# Side-chain swaps in a minibinder against a Lithospermum RNase H-like domain

The surface covered by this binder was mostly an exposed β-sheet face, with aliphatic and aromatic side chains in the middle and loops and charged residues around the rim. It belongs to a reverse transcriptase RNase H-like domain-containing protein from Lithospermum erythrorhizon. All structures and effects on binding described here were computed, and none was measured.

Target sequence: MYRKLQLFLTVLESALSSVLIREEEKVQRPVYYVSLVMRGAETKYPLMEKFVFSLIVAARKLKTYFEAYPVELITDQPLRKILENPSRSGRIVKWAIELSEFDLRYTARTSIKA

Starting binder, 80 residues: MSEEERRKREIREKYQEKQNRLFEEFEEDLKKINENNKKEMIEVIDKYLKEGAKLQIRKVEDLDKVEEEEEEEEEEEEER

In silico complex, binder last:
Amino acid sequence: MYRKLQLFLTVLESALSSVLIREEEKVQRPVYYVSLVMRGAETKYPLMEKFVFSLIVAARKLKTYFEAYPVELITDQPLRKILENPSRSGRIVKWAIELSEFDLRYTARTSIKA
Amino acid sequence: MSEEERRKREIREKYQEKQNRLFEEFEEDLKKINENNKKEMIEVIDKYLKEGAKLQIRKVEDLDKVEEEEEEEEEEEEER
């Protein structure tokens, strides 16, 4: 069976949340829900880095999915630009290297049409 | 098993039930949405992402309160 995997992310207060959605023909189905409450240094990350952190947390927890299938990241945050040019932060450089092993495809939420 | 461990276990079980029900509701709501209505689909996904995050925050807050109460009790016993 052909599978299409989409990852949605949010940052809310002190929490990161993401969900992996599988599309099977006409049905969207949530496969995994990942959340984490940030503590210590993580709470001080700039907002953009919190979104990258949310992606890295999802990739680590769902590694077998990220290794097996292309994952379409649905977000309005400029994560593609940041991960392709990560020189501003050593943290982002390390995460970009870790994420480079996966087939990530970036789609803005505004490009999804009814 | 210590009283602290028992209280934390009860909190984790409570929130696991809440998480299970939330995930079931999420799946049901997505099934109702026509595949061509991607705006409504995204709105439902965003709703449940936020609800899941709030639930996790409440869980951590309740667990932290148990730890704080145990620390206060220990301090009071030492001061006697």

The binder laid two helices across the sheet. On the first, Phe23, Phe26, Glu27 and Leu30 gathered around the target's Pro30. The second ran from the target's C-terminal tail, over the strands, to a salt bridge between binder Asp64 and target Arg39. Every swap was made in the binder and compared with the current lead, meaning the best design so far, initially the starting sequence.

## Trial 1: Glu27→Gly/Glu35→Val

Glu27→Gly/Glu35→Val was predicted to bind far worse. Binder Glu27 had rested against target Pro30, while Glu35, in the loop between the helices, had touched target Lys26 and sat near the similarly charged target Glu23. The variant could not be placed reliably, so its contacts were unknown. Glycine can loosen a helix and valine restricts a loop's backbone, but neither could be singled out.

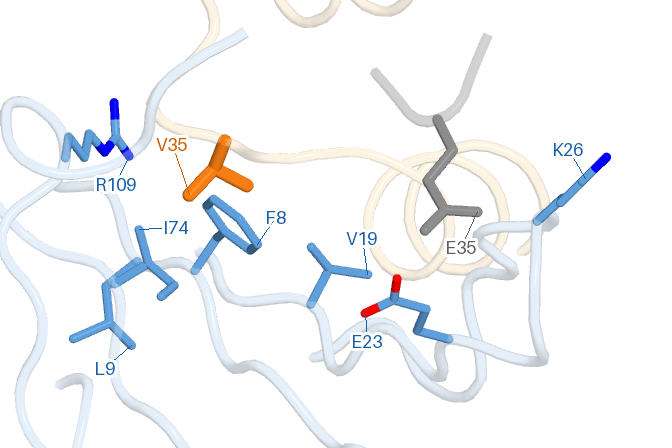
Glu35→Val is overlaid on the earlier pose, with the old side chain gray, the new one orange and target residues, including Glu23 and Lys26, blue. Here and below, any dashes link polar atoms that lie close in one sampled model; the discussion ignores those that don't recur across predictions.

## Trial 2: Leu30→Ala/Ile45→Val

Leu30→Ala/Ile45→Val was expected to reduce affinity. Binder Ala30 still reached target Pro30, but Val45 kept only target Phe8, where isoleucine had also met Ile21. New contacts from binder Gln19 and Leu49 to target Tyr33 did not compensate. Both swaps trimmed hydrophobic side chains, so a looser fit was a plausible cause.

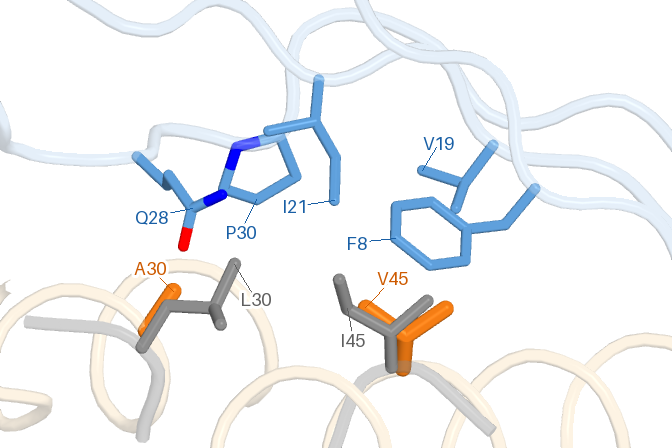
Ile45→Val and Leu30→Ala are shown with target Phe8, Val19, Ile21, Gln28 and Pro30.

## Trial 3: Glu77→Asn

With Glu77→Asn, predicted affinity stayed about the same. The position lay in the binder's acidic C-terminal stretch, and neither side chain engaged the target consistently. Elsewhere, binder Lys38 lost touch with target Lys113 at no evident cost.

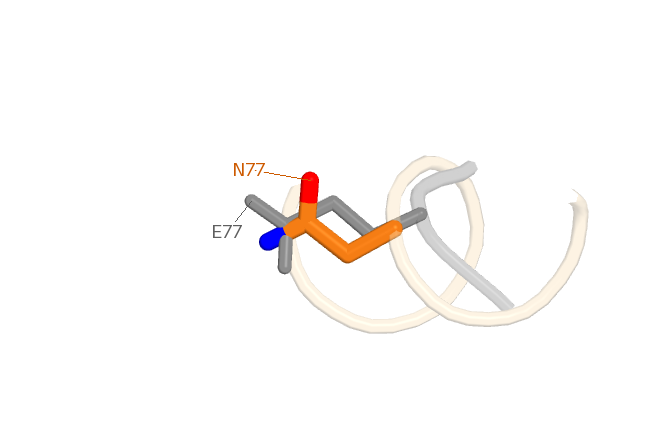
Glu77→Asn is shown with the old binder overlaid on the new pose and no target residue close enough to draw.

## Trial 4: Glu79→Asn

Glu79→Asn was also predicted to bind much like the current lead. The binder's penultimate residue made no lasting contact in either form, so removing its charge probably altered little that the target could sense.

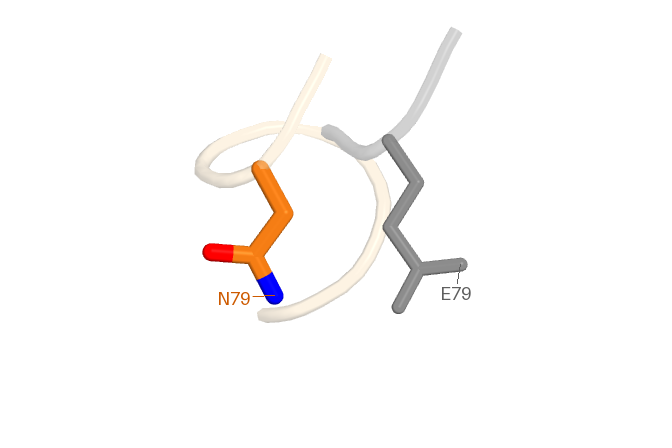
Glu79→Asn appears with no target residue near enough to include.

## Trial 5: Ala53→Phe/Lys54→Arg

A large drop in affinity was expected from Ala53→Phe/Lys54→Arg. Both original residues, on the binder's second helix, had leaned against Leu12 in a target loop, and the variant had no trustworthy placement. Arginine preserved the charge, whereas phenylalanine put a ring where only a methyl group had been. Crowding at position 53 was therefore a reasonable but unproven guess.

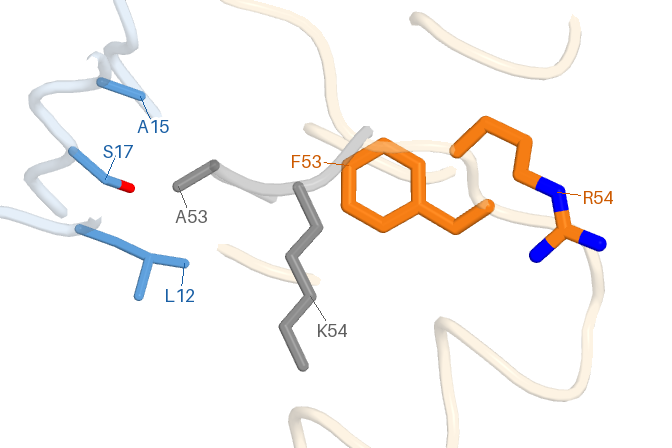
Ala53→Phe/Lys54→Arg is overlaid on the earlier pose beside target Leu12, Ala15 and Ser17.

## Trial 6: Lys54→Trp

Lys54→Trp left predicted binding essentially unchanged. The lysine's contact with target Leu12 disappeared, and the tryptophan found no stable partner. Binder position 54 thus seemed to contribute little and to tolerate bulk, which cast more suspicion on Phe53 in the previous trial.

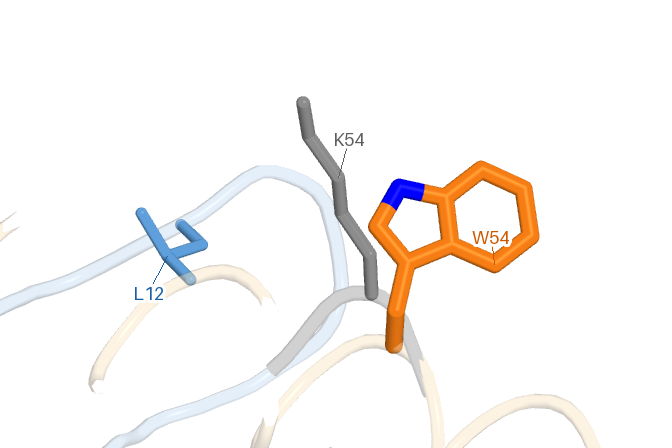
Lys54→Trp is shown beside target Leu12.

## Trial 7: Glu35→Gln

Glu35→Gln was expected to have little effect on affinity. Glutamine kept the binder loop against target Lys26 and removed the negative charge near target Glu23, while binder Lys54 slipped away from target Leu12. The apparent repulsion was probably minor, as is common between solvent-exposed charges.

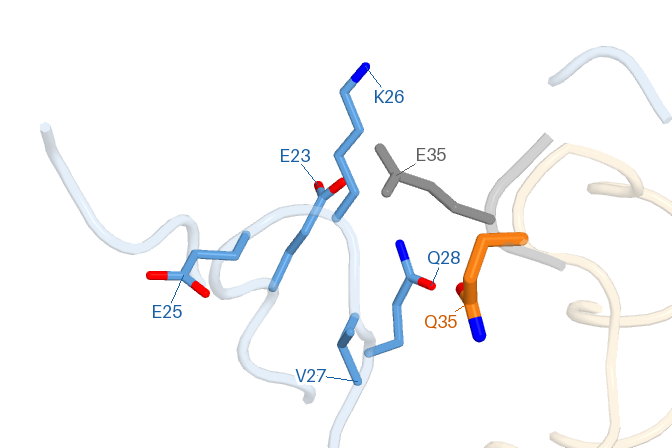
Glu35→Gln is shown with target Glu23, Glu25, Lys26, Val27 and Gln28.

## Trial 8: Glu35→Asp/Tyr48→Asp

The Glu35→Asp/Tyr48→Asp variant was predicted to bind much worse. Binder Glu35 had touched target Lys26, and Tyr48 had made a backbone hydrogen bond to target Tyr33. No dependable arrangement emerged for the variant. Aspartate is a poor helix former and costly to bury, so it may have suited position 48 badly, though the shorter loop side chain could also have contributed.

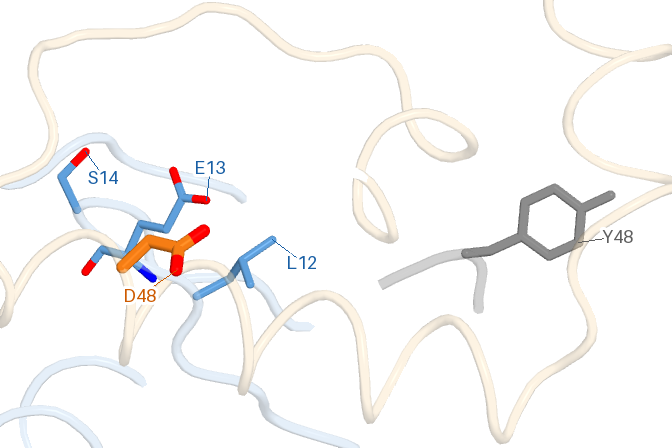
Tyr48→Asp is overlaid on the earlier pose, with target Leu12, Glu13 and Ser14 drawn.

## Trial 9: Leu30→Ala/Gln56→Trp

Leu30→Ala/Gln56→Trp was expected to reduce affinity sharply. Binder Ala30 only grazed target Pro30, and Trp56 retained target Ser35 but lost Val37, which glutamine had reached. Binder Gln19 picked up target Tyr33, while Lys38 let go of target Lys113. The larger side chain evidently bought no broader contact, but Ala30 had also been in an earlier weakened variant, so tryptophan could not take all the blame.

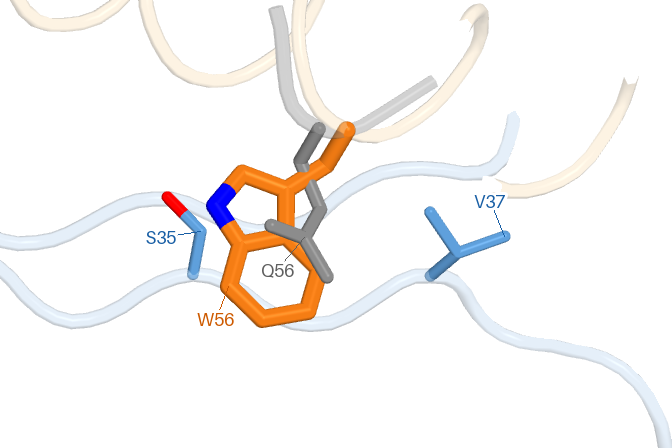
Gln56→Trp is shown with target Ser35 and Val37.

## Trial 10: Ile42→Phe

Ile42→Phe was predicted to bind better. Near the start of the binder's second helix, isoleucine had reached only target Ile112. Phenylalanine kept that contact and extended to target Phe8, Ile74 and Arg109. Its ring probably filled spare room in a largely hydrophobic niche, where an arginine side chain can also lie against an aromatic face.

Elsewhere, binder Gln19 and Leu49 gained contact with target Tyr33, while Lys38 and Lys54 lost target Lys113 and Leu12, respectively. This variant became the current lead, and Phe42 was carried forward.

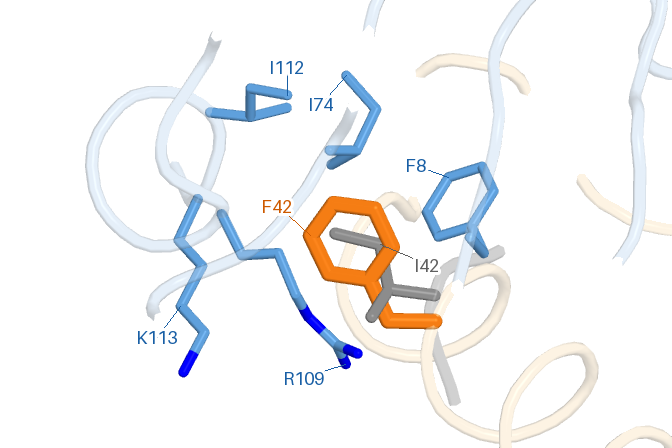
Ile42→Phe is shown among target Phe8, Ile74, Arg109, Ile112 and Lys113.

## Trial 11: Glu27→Met

Predicted binding became far worse with Glu27→Met. In the current lead, binder Glu27 formed a salt bridge with target Arg29 as well as touching Pro30. Methionine could not supply that charge pairing, but the variant could not be positioned with any certainty, leaving the cause of so large a drop unresolved.

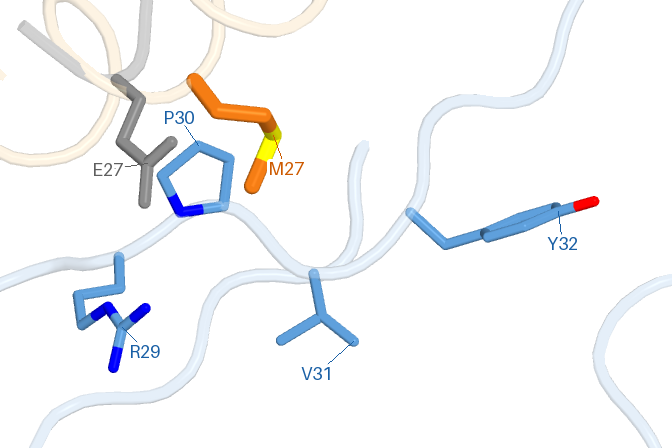
Glu27→Met is overlaid on the earlier pose near target Arg29, Pro30, Val31 and Tyr32.

## Trial 12: Tyr48→Phe/Gly52→Ala

Tyr48→Phe/Gly52→Ala was expected to enhance affinity. These positions lay one turn apart on the binder's second helix. In the current lead, Tyr48 had only brushed target Tyr33, and Gly52 had skimmed target Tyr33 and Ser35. Now Phe48 settled against target Val19 and Tyr33, and Ala52 also met Tyr33.

Dropping the hydroxyl may have suited this nonpolar patch, while alanine added a methyl group and generally stabilizes helices relative to glycine. Neither was tested alone, so the credit belonged to the pair. Binder Lys38 regained target Lys113, whereas Gln19, Phe23 and Phe26 lost target Tyr33, Val31 and Val19, respectively. Both swaps joined Phe42 in the current lead.

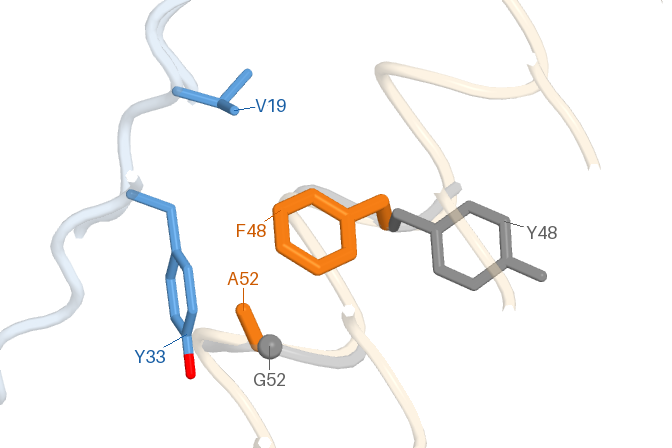
Gly52→Ala and Tyr48→Phe are shown with target Val19 and Tyr33.

## Trial 13: Lys38→Asn/Lys39→Arg

Lys38→Asn/Lys39→Arg was predicted to bind about as well as the current lead. Binder Lys38 had lain against target Lys113 and Ala114. Asparagine kept both, added Ile112 and hydrogen-bonded to the Lys113 backbone. Binder position 39 stayed in marginal contact with target Ala114. A hydrogen bond to an exposed tail may simply replace one with water, and the swaps were not kept.

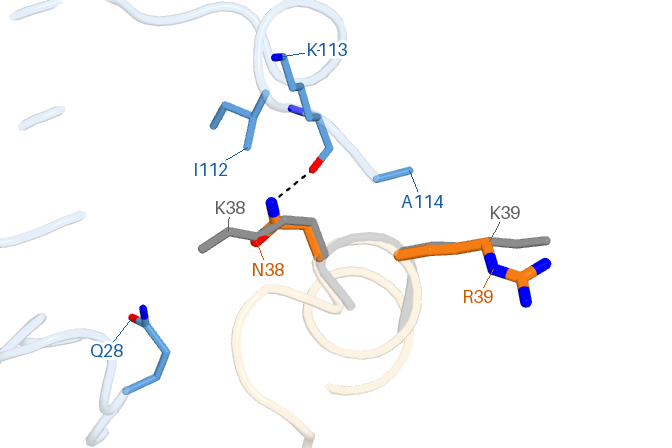
Lys38→Asn and Lys39→Arg are shown with target Gln28, Ile112, Lys113 and Ala114.

## Trial 14: Glu27→Gly/Lys38→Asn

No appreciable change in affinity was expected from Glu27→Gly/Lys38→Asn. Binder Gly27 gave up the salt bridge to target Arg29 and scarcely reached Pro30. Asn38 traded lysine's contacts for the backbone hydrogen bond to target Lys113, and binder Phe23 gained target Tyr32.

The salt bridge was thus dispensable in this setting, so its loss alone seemed a poor explanation for the methionine result. Glycine's failure in trial 1 may have depended on Val35 or on the earlier background.

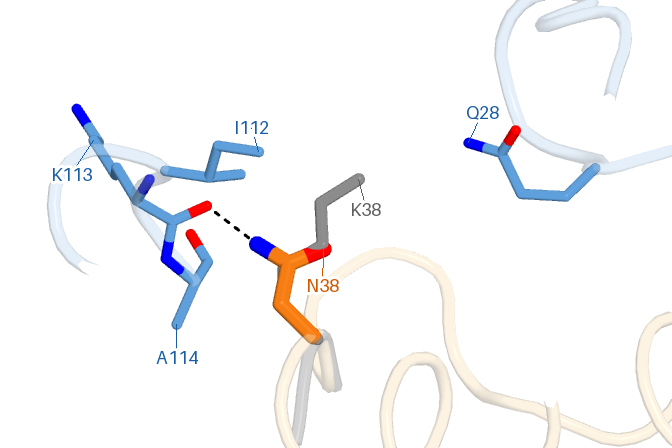
Lys38→Asn is shown near target Gln28, Ile112, Lys113 and Ala114.

## Trial 15: Glu79→Asn

Repeated on the current lead, Glu79→Asn again left predicted affinity about level. Neither residue held on to the target. Binder Lys38 lost target Lys113, a contact that had come and gone without tracking the outcomes.

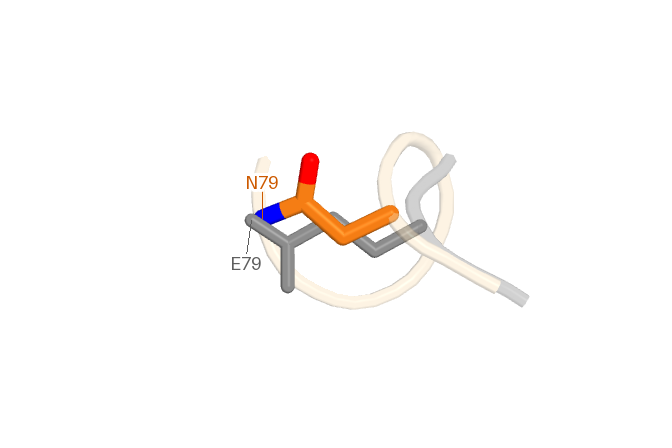
Glu79→Asn is shown without target residues, as none lies close enough.

## Trial 16: Lys39→Arg/Met41→Arg

Lys39→Arg/Met41→Arg was predicted to bind neither better nor worse. Binder Arg39 reached target Ile112, where lysine had just brushed Ala114. Arg41 kept methionine's contact with target Gln28 and added a hydrogen bond to it, while binder Lys38 lost target Lys113. This polar edge apparently accepted long, charged side chains without rewarding them.

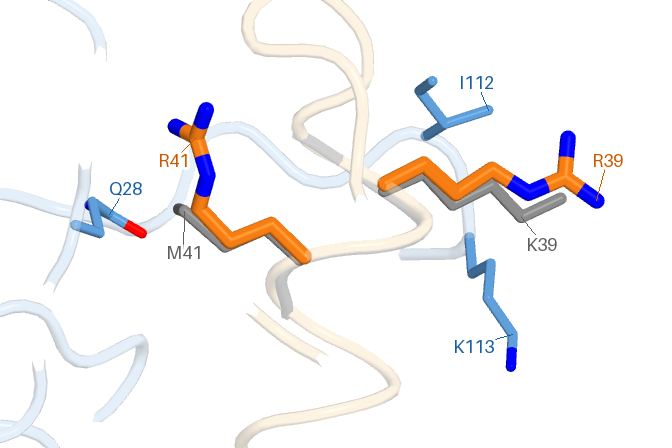
Met41→Arg and Lys39→Arg are shown with target Gln28, Ile112 and Lys113.

## Trial 17: Lys38→Asn/Glu79→Asn

For Lys38→Asn/Glu79→Asn, expected affinity matched that of the current lead fairly closely. Binder Asn38 again added target Ile112 and the Lys113 backbone hydrogen bond to lysine's contacts with Lys113 and Ala114. Position 79 remained uninvolved. Since Glu79→Asn alone had been neutral, the asparagine at 38 appeared to offer no net benefit, and neither swap was retained.

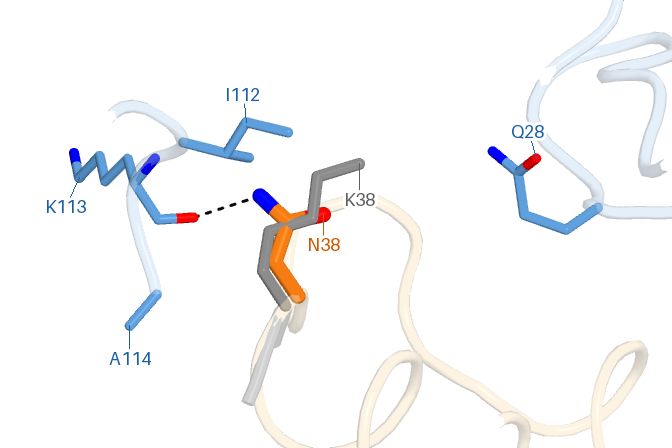
Lys38→Asn is drawn alongside target Gln28, Ile112, Lys113 and Ala114.

## The final design and what the target wants

The best design came from trial 12 and carried Ile42→Phe/Tyr48→Phe/Gly52→Ala. It was predicted to bind far better than the start, with a confidently modelled interface.

Final sequence: MSEEERRKREIREKYQEKQNRLFEEFEEDLKKINENNKKEMFEVIDKFLKEAAKLQIRKVEDLDKVEEEEEEEEEEEEER

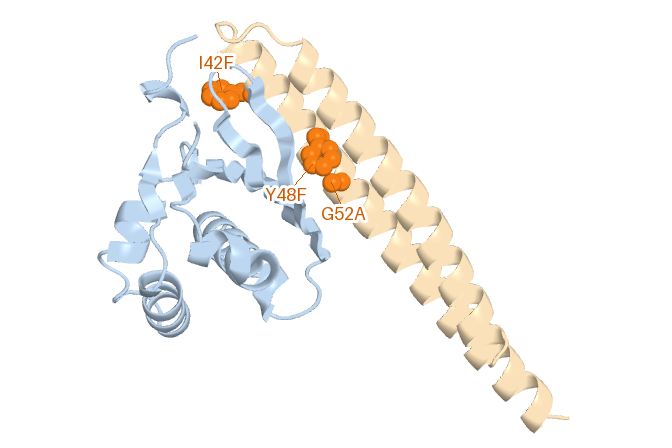
The final complex is shown with the target pale blue, the binder pale orange and the side chains that differ from the start as orange spheres.

The predictions favored a closely fitted hydrophobic face on the binder's second helix. That meant an aromatic ring at 42 against target Phe8 and Arg109, and phenylalanine at 48 paired with alanine at 52 over target Val19 and Tyr33. Between them, binder Ile45 bridged target Phe8 and Ile21, and Leu49 spread across the strands with a backbone hydrogen bond to target Ser17. On the first helix, Phe23, Phe26 and Leu30 provided nonpolar cover for target Pro30.

Polar groups framed this core. Binder Gln56 hydrogen-bonded to target Ser35, and Glu27, Asp46 and Asp64 paired with target Arg29, Arg109 and Arg39, respectively. Leu49, both first-helix phenylalanines and both aspartates were never varied, so their importance rested on modelled contacts alone.

The predictions argued against methionine at binder position 27. On the weaker evidence of paired swaps, they also disfavored shrinking 30 or 45, aspartate at 48, bulky rings at 53 or 56, and valine or aspartate at 35. The swaps tried at 38, 39, 41, 77 and 79, like tryptophan at 54, made little difference. Overall, the predictions favored filling nonpolar space on the sheet over adding hydrogen bonds at its rim.